The binder covered a patch of a bacterial macro domain-containing protein made up of a helix rich in glutamates, the exposed side of neighbouring strands, and the end of another helix, bordered by arginine-bearing loops. The binder was a nanobody of 113 residues, numbered here sequentially rather than by an antibody scheme. Every structure and outcome described was a computed view of the interface, and none came from a laboratory measurement.

Target sequence: MLERIEVTAGDLLAAPVDAIVNAANERLHHGGGLARAIASAAGPELVRESREIGFVPTGQAVATTAGRLPQRYVLHTPGPLWRGGGEGEPELLADCHRSVVALAAQLGARSLALPAISTGIFGYPVGLAAEVAVPATAEALARHPEVERVRFCLREAEAHQAFARALSAARGQTP

Starting nanobody sequence: QVQLQESGGGLVQAGGSLRLSCAASGNFSSLSIVGWYRQAPGKEREFVAAITSNGKTDYADSVKGRFTISRDNAKNTVYLQMNSLKPEDTAVYYCASLTINYWGQGTQVTVSS

The predicted pose of the binder on its target:
Amino acid sequence: MLERIEVTAGDLLAAPVDAIVNAANERLHHGGGLARAIASAAGPELVRESREIGFVPTGQAVATTAGRLPQRYVLHTPGPLWRGGGEGEPELLADCHRSVVALAAQLGARSLALPAISTGIFGYPVGLAAEVAVPATAEALARHPEVERVRFCLREAEAHQAFARALSAARGQTP
Amino acid sequence: QVQLQESGGGLVQAGGSLRLSCAASGNFSSLSIVGWYRQAPGKEREFVAAITSNGKTDYADSVKGRFTISRDNAKNTVYLQMNSLKPEDTAVYYCASLTINYWGQGTQVTVSS
């Protein structure tokens, strides 16, 4: 399952995958950051679908169509707001990764691309986020063999390095 | 409030065909992502096919080339055309709207040898 995970510097919105993940908020109000970029590129159908769904608890995931984006689906998952690590944030972040892999399998999606969930405005330290995200994704992939490939699409060097290091550590290698 | 109603199930000989229908009603103005799933006795529910509101489709490998999912947006209905049926296709078939996680009650398909 770790062999099905890769870390790239590529553009999430252009990723050649069946589904991409939006680091959403619980109300699916796509007003800033990655969520705004996704909603703008996808167009009004994604926004209308998000409004119809209305609410997603932190750690869970829901799907919309991808509108004008090249993928089939966008999977929206609200990650935890970072409050220092003692409020269950690591478990909730792990849940996000489990939820989007399970939802991809449920949709028949075989490939999935993710951002570094919760590491923007929500404030999750990127190194700590990588240490949760990579193992949680690997565990979820073990349960869903039909999901053949997961890529973390991370343009910023700090995020890319943190996730690459976490992947190497999970494989028993040092960066 | 949304209701999904499957129809078109039944008993058919191996090699035969059936068309399942999934009709949506209620205040659901469009079905953005609709899927067909099946569950054989003693097995977990498995993915069969999905279609988006803009017509993009996906199929499980076990049914690709034999089953065709389609939709008629004017009728709020999604279809599953099942050709070249095999005994291993025997299951309860469920229609689901995955945008809001609503499932129909299921329709039995039985394929006899």
């Amino acid at each position: 399952m770790l062999e099905r995970i890769e870390v790239t510097a590529g553009d999430l919105l252009a990723a050649p995958v069946d589904a991409i993940v939006n680091a959403a908020n619980e109300r699916l109000h796509h007003g800033g950051g990655l969520a705004r970029a996704i909603a703008s590129a996808a167009g009004p159908e994604l926004v209308r679908e998000s409004r119809e769904i209305g609410f997603v608890p932190t750690g869970q995931a829901v799907a919309t169509t991808a509108g004008r984006l090249p993928q089939r689906y966008v999977l929206h998952t609200p990650g935890p707001l970072w409050r220092g690590g003692g409020e269950g944030e690591p478990e909730l972040l792990a849940d996000c990764h489990r939820s989007v892999v399970a939802l991809a399998a449920q949709l028949g999606a075989r490939s999935l691309a993710l951002p570094a969930i919760s590491t923007g405005i929500f404030g999750y330290p990127v190194g700590l986020a990588a240490e949760v995200a990579v193992p949680a994704t690997a565990e979820a992939l073990a349960r869903h063999p039909e999901v053949e490939r997961v890529r973390f699409c991370l343009r910023e060097a700090e995020a890319h390095q943190a996730f690459a290091r976490a992947l190497s550590a999970a494989r028993g290698q040092t960066p | 409030q949304v209701q999904l109603q499957e129809s078109g199930g039944g008993l058919v000989q191996a090699g035969g065909s059936l068309r399942l229908s999934c009709a949506a009603s209620g205040n659901f103005s469009s079905l953005s992502i609709v899927g067909w799933y099946r569950q054989a006795p003693g097995k977990e529910r498995e993915f069969v096919a999905a279609i988006t509101s803009n017509g993009k489709t996906d199929y499980a490998d076990s049914v690709k080339g034999r089953f065709t999912i389609s939709r008629d947006n004017a009728k709020n209905t999604v279809y599953l055309q099942m050709n070249s049926l095999k005994p291993e296709d025997t299951a309860v078939y469920y229609c689901a709207s995955l945008t809001i996680n609503y499932w129909g009650q299921g329709t039995q398909v039985t394929v006899s040898s």

In round 1, phenylalanine 28 to proline with leucine 98 to isoleucine was a probable wash for predicted binding. Position 28, in CDR1, made no consistent contact with the target as either residue. In CDR3, Ile98 lay against the target's Leu107 just as leucine had, in keeping with an exchange between hydrophobic isomers. The backbone of the binder's Thr57 gained a hydrogen bond to the target's Arg72, but the starting design remained the running best.

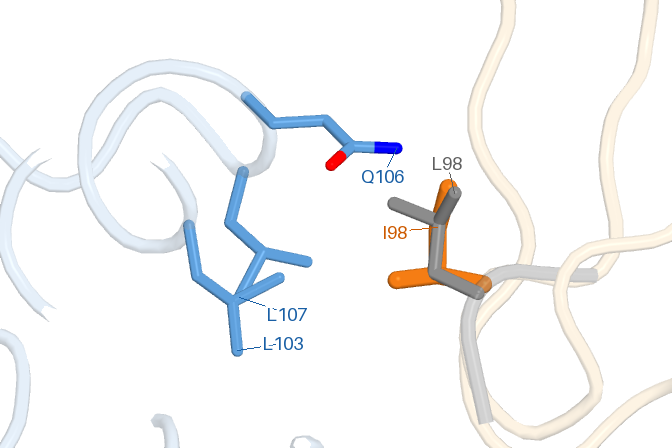
Leucine 98 to isoleucine near the target's Leu103, Gln106 and Leu107, with the old side chain gray, the new one orange and target residues blue. In every panel, a dashed line is a polar contact in that particular model; the discussion ignores those that don't recur across predictions.

In round 2, lysine 56 to isoleucine yielded a much looser predicted binder. Lys56, in CDR2, had rested along the target's Arg72 and hydrogen-bonded to the backbone of its Gln71. The variant could not be placed reliably on the target. Isoleucine has no side-chain donor and less reach, so it probably could not hold this loop as lysine did.

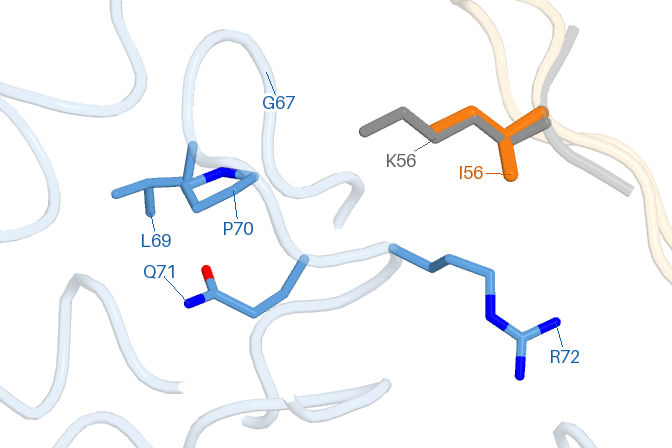
Lysine 56 to isoleucine beside the target loop from Gly67 to Arg72.

Carrying threonine 52 to phenylalanine in round 3, the binder was predicted to bind far worse than the running best. Thr52, in CDR2, had sat against the target's Thr65 and Tyr73, and the variant had no dependable binding mode. A phenyl ring was probably too large for a space that threonine already filled.

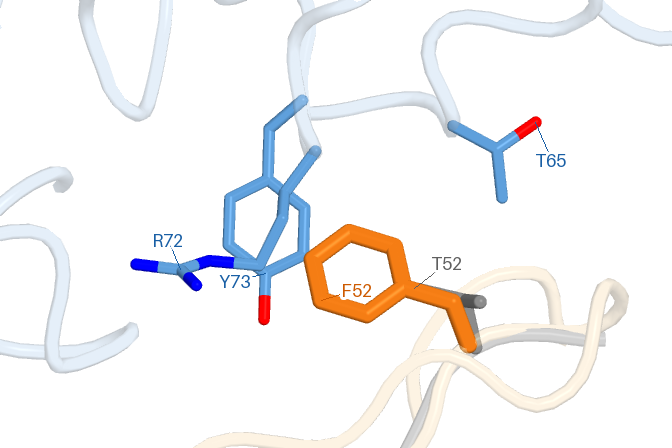
Threonine 52 to phenylalanine, overlaid on the earlier pose, with the target's Thr65, Arg72 and Tyr73.

In round 4, threonine 57 to aspartate with leucine 98 to tyrosine was likely to be highly detrimental to binding. Thr57, in CDR2, had only grazed the target's Arg72, while Leu98 had made a hydrophobic contact with its Leu107. The modelled complex became uncertain. Tyrosine may have been too bulky where leucine and isoleucine both fitted, although the new negative charge could also have been responsible.

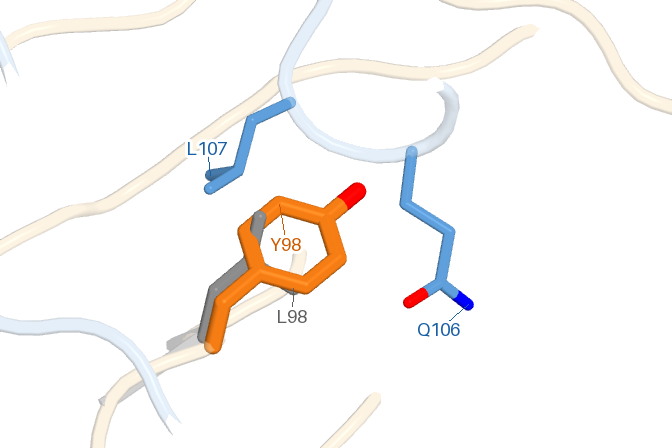
Leucine 98 to tyrosine next to the target's Gln106 and Leu107.

Round 5 combined serine 53 to asparagine with aspartate 58 to lysine, both in CDR2, and the prediction was a severe impairment. Ser53 had lightly touched the target's Glu49 and Thr65. Asp58 had formed a salt bridge with the target's Arg72 while lying close to the like charge of its Asp18. No trustworthy arrangement emerged for the variant. Lysine would have put a positive charge beside Arg72, a plausible penalty, but the two changes were not separated.

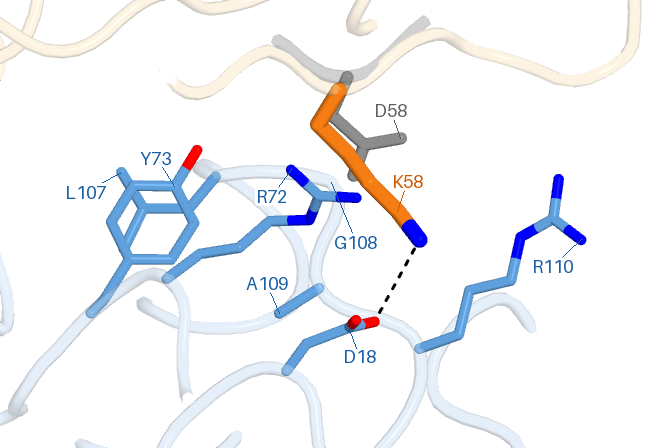
Aspartate 58 to lysine among target residues including Asp18, Arg72, Tyr73 and Arg110.

Applied in round 6, tyrosine 59 to arginine yielded a tighter predicted binder, which became the running best. Both side chains, at the end of CDR2, only brushed the target's Arg110. Elsewhere in the binder, Thr57 gained its backbone hydrogen bond to the target's Arg72, and Asp58 stopped packing against that arginine while keeping the salt bridge. The contacts did not explain the gain, since the same hydrogen bond had appeared without benefit in round 1.

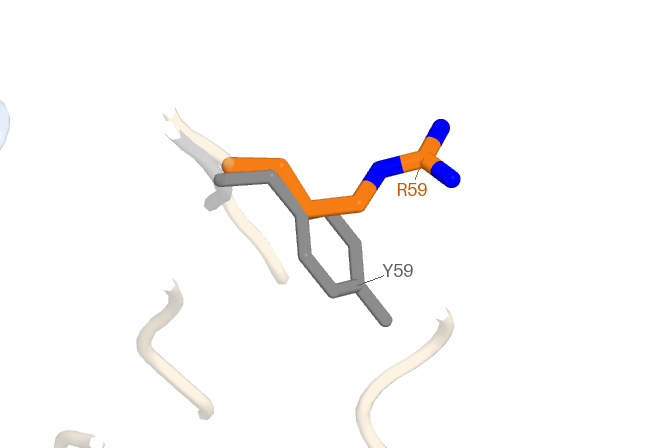
Tyrosine 59 to arginine, with no target residue near enough to be drawn.

With isoleucine 33 to phenylalanine in round 7, the binder was expected to bind far worse than the running best. Ile33, in CDR1, had nestled against the target's Ala63, Thr64 and Tyr73, and the variant's position on the target was left unresolved. Phenylalanine is also hydrophobic, so size and shape were the likelier problem.

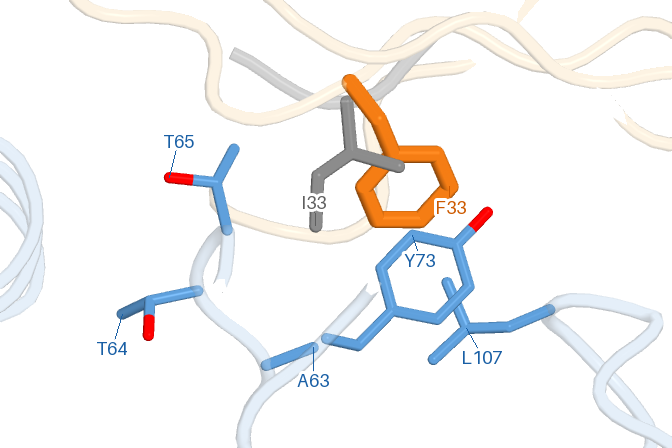
Isoleucine 33 to phenylalanine, overlaid on the earlier pose, with the target's Ala63, Thr64, Thr65, Tyr73 and Leu107.

In round 8, alanine 50 to histidine with serine 53 to asparagine was predicted to be strongly detrimental. Ala50, in CDR2, had sat at the edge of contact with the target's Tyr73 and Leu107, and in the running best Ser53 hydrogen-bonded to the target's Glu45. The variant found no convincing fit. Histidine may have crowded a narrow gap, but Asn53 had also been present in round 5 and could have contributed to both losses.

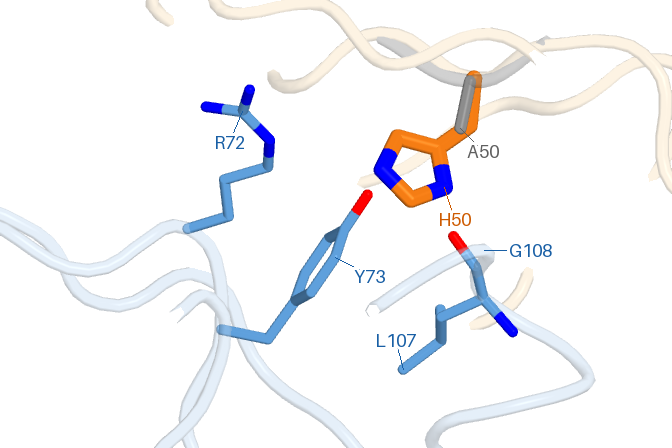
Alanine 50 to histidine, overlaid on the earlier pose, with the target's Arg72, Tyr73, Leu107 and Gly108.

Serine 30 to glutamate, in round 9, was a probable major impairment. The backbone of Ser30, in CDR1, had hydrogen-bonded to the target's Glu52, and the variant could not be positioned with any certainty. Glutamate retains that backbone group, so repulsion between its carboxylate and the acidic helix was the more plausible cause.

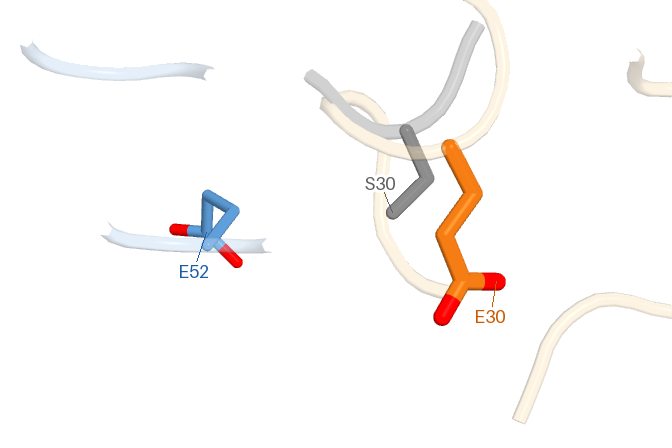
Serine 30 to glutamate beside the target's Glu52.

In round 10, isoleucine 33 to tyrosine produced a far looser binder in the prediction. The snug contact of Ile33 with the target's Ala63, Thr64 and Tyr73 gave way to an ill-defined complex. Adding a hydroxyl to the ring offered no rescue, which again suggested too little room for an aromatic side chain.

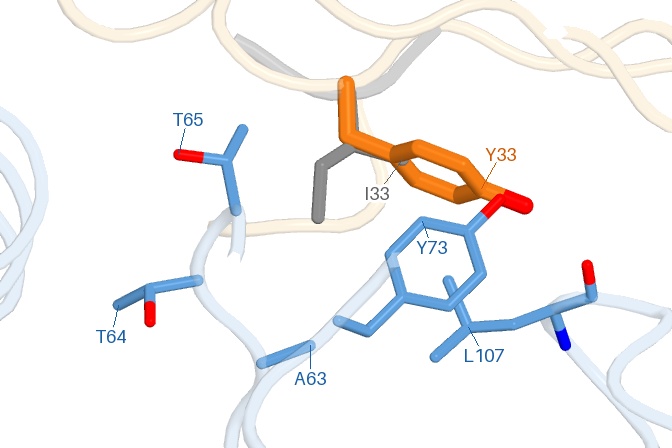
Isoleucine 33 to tyrosine, overlaid on the earlier pose, with the target's Ala63, Thr64, Thr65, Tyr73 and Leu107.

Carrying isoleucine 33 to tryptophan and threonine 99 to isoleucine in round 11, the binder was computed to bind much worse than the running best. Ile33 had contacted the target's strands, and Thr99, in CDR3, its Ile53. No reliable placement remained. Tryptophan is larger than either ring already tried at position 33, although this pair could not show its individual effect.

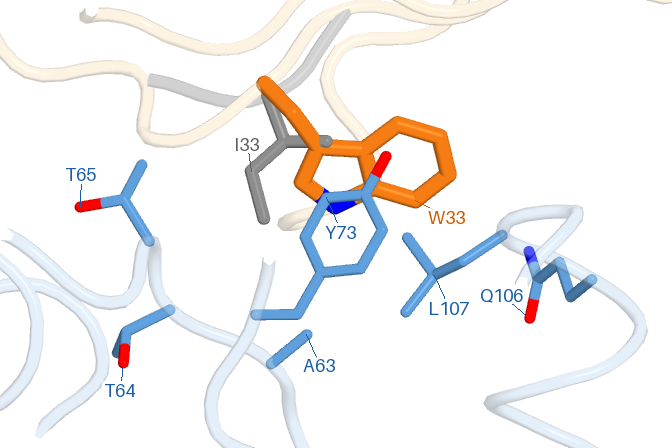
Isoleucine 33 to tryptophan, overlaid on the earlier pose, with the target's Ala63, Thr64, Thr65, Tyr73, Gln106 and Leu107.

In round 12, threonine 99 to isoleucine alone was likely to be very harmful to binding. Thr99 had leaned on the target's Ile53, which might have seemed a good partner for another isoleucine, yet the variant had no credible binding mode. The target's Glu49 and the backbone of its Ala63 were also nearby, so the site may have needed a small polar side chain.

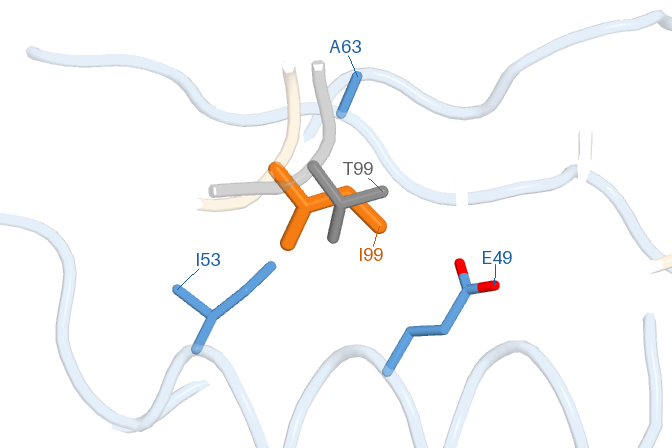
Threonine 99 to isoleucine near the target's Glu49, Ile53 and Ala63.

Aspartate 58 to asparagine, in round 13, was a large predicted improvement and became the running best. Asp58 had paired with the target's Arg72 but sat near its Asp18. Asn58 gave up the salt bridge, packed against Arg72, and hydrogen-bonded to the target's Tyr73 and to the backbone of its Leu107 and Gly108. The neutral amide probably helped both by removing the repulsion and by donating hydrogen bonds to backbone carbonyls, which a carboxylate cannot do.

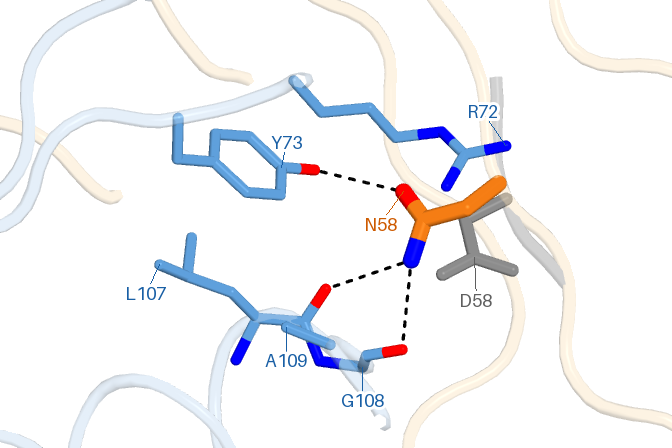
Aspartate 58 to asparagine with the target's Arg72, Tyr73, Leu107, Gly108 and Ala109.

In round 14, arginine 59 to tyrosine with threonine 99 to asparagine yielded a predicted binder equivalent to the running best, and neither change was kept. The restored Tyr59 formed a backbone hydrogen bond with the target's Arg110, which Arg59 had only skimmed. Asn99 made just glancing contact with the target's Ile53 and Ala63, where threonine had pressed against Ile53. This tolerance fitted a preference for polarity at position 99, although the two changes may have offset each other.

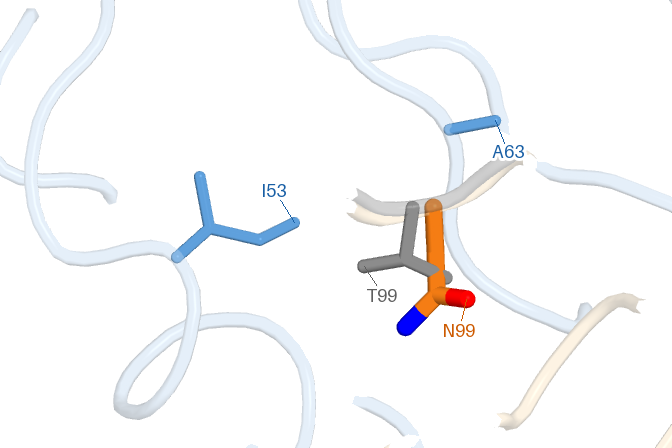
Threonine 99 to asparagine near the target's Ile53 and Ala63.

Carrying serine 32 to glycine and leucine 98 to isoleucine in round 15, the binder was predicted to bind better and became the running best. In CDR1, Gly32 largely gave up serine's contact with the target's Glu49, while Ile98 reached the target's Gln106 as well as its Leu107. Elsewhere, the binder's Ser29 gained a backbone hydrogen bond to Glu52, its Ser53 a hydrogen bond to Glu49, and its Ile33 a contact with Leu107. Glycine may have let CDR1 settle differently. Ile98 had brought no gain in round 1, but that was in another background, so neither change could be credited alone.

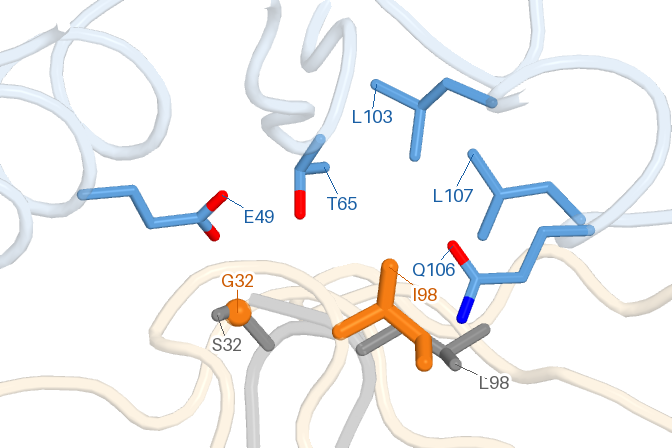
Leucine 98 to isoleucine and serine 32 to glycine with the target's Glu49, Thr65, Leu103, Gln106 and Leu107.

This design was the best overall. It differed from the start by Gly32, Asn58, Arg59 and Ile98, and it was predicted to bind far better, with a confidently modelled interface.

Final nanobody sequence: QVQLQESGGGLVQAGGSLRLSCAASGNFSSLGIVGWYRQAPGKEREFVAAITSNGKTNRADSVKGRFTISRDNAKNTVYLQMNSLKPEDTAVYYCASITINYWGQGTQVTVSS

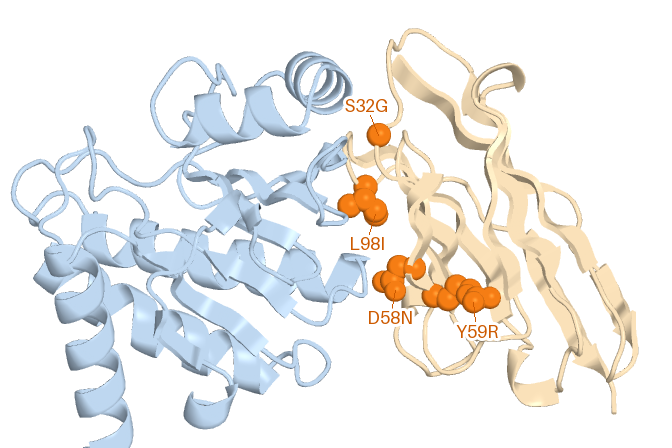
The final complex, with the target pale blue, the binder pale orange and the side chains that differ from the start as orange spheres.

Overall, the predictions favored compact side chains against the target's strands and Leu107: isoleucine at binder position 33, threonine at 52, and leucine or isoleucine at 98. Along the target loops, they favored Lys56 for its backbone hydrogen bonds and, most clearly, a neutral amide at 58. Facing the glutamate-rich helix, the best design used small, uncharged residues, namely Ser29, Ser30, Gly32, Ser53 and Thr99. Its framework residues, which were never varied, completed the interface, with Tyr37 on the target's Gln106, Phe47 on Leu107 and Gly108, and Asp61 paired with Arg110. The predictions argued against aromatic rings at 33 and 52, an acid at 30, and isoleucine at 56 or 99. His50, Asn53, Asp57, Lys58 and Tyr98 were disfavored less conclusively, because each was tried only alongside another change.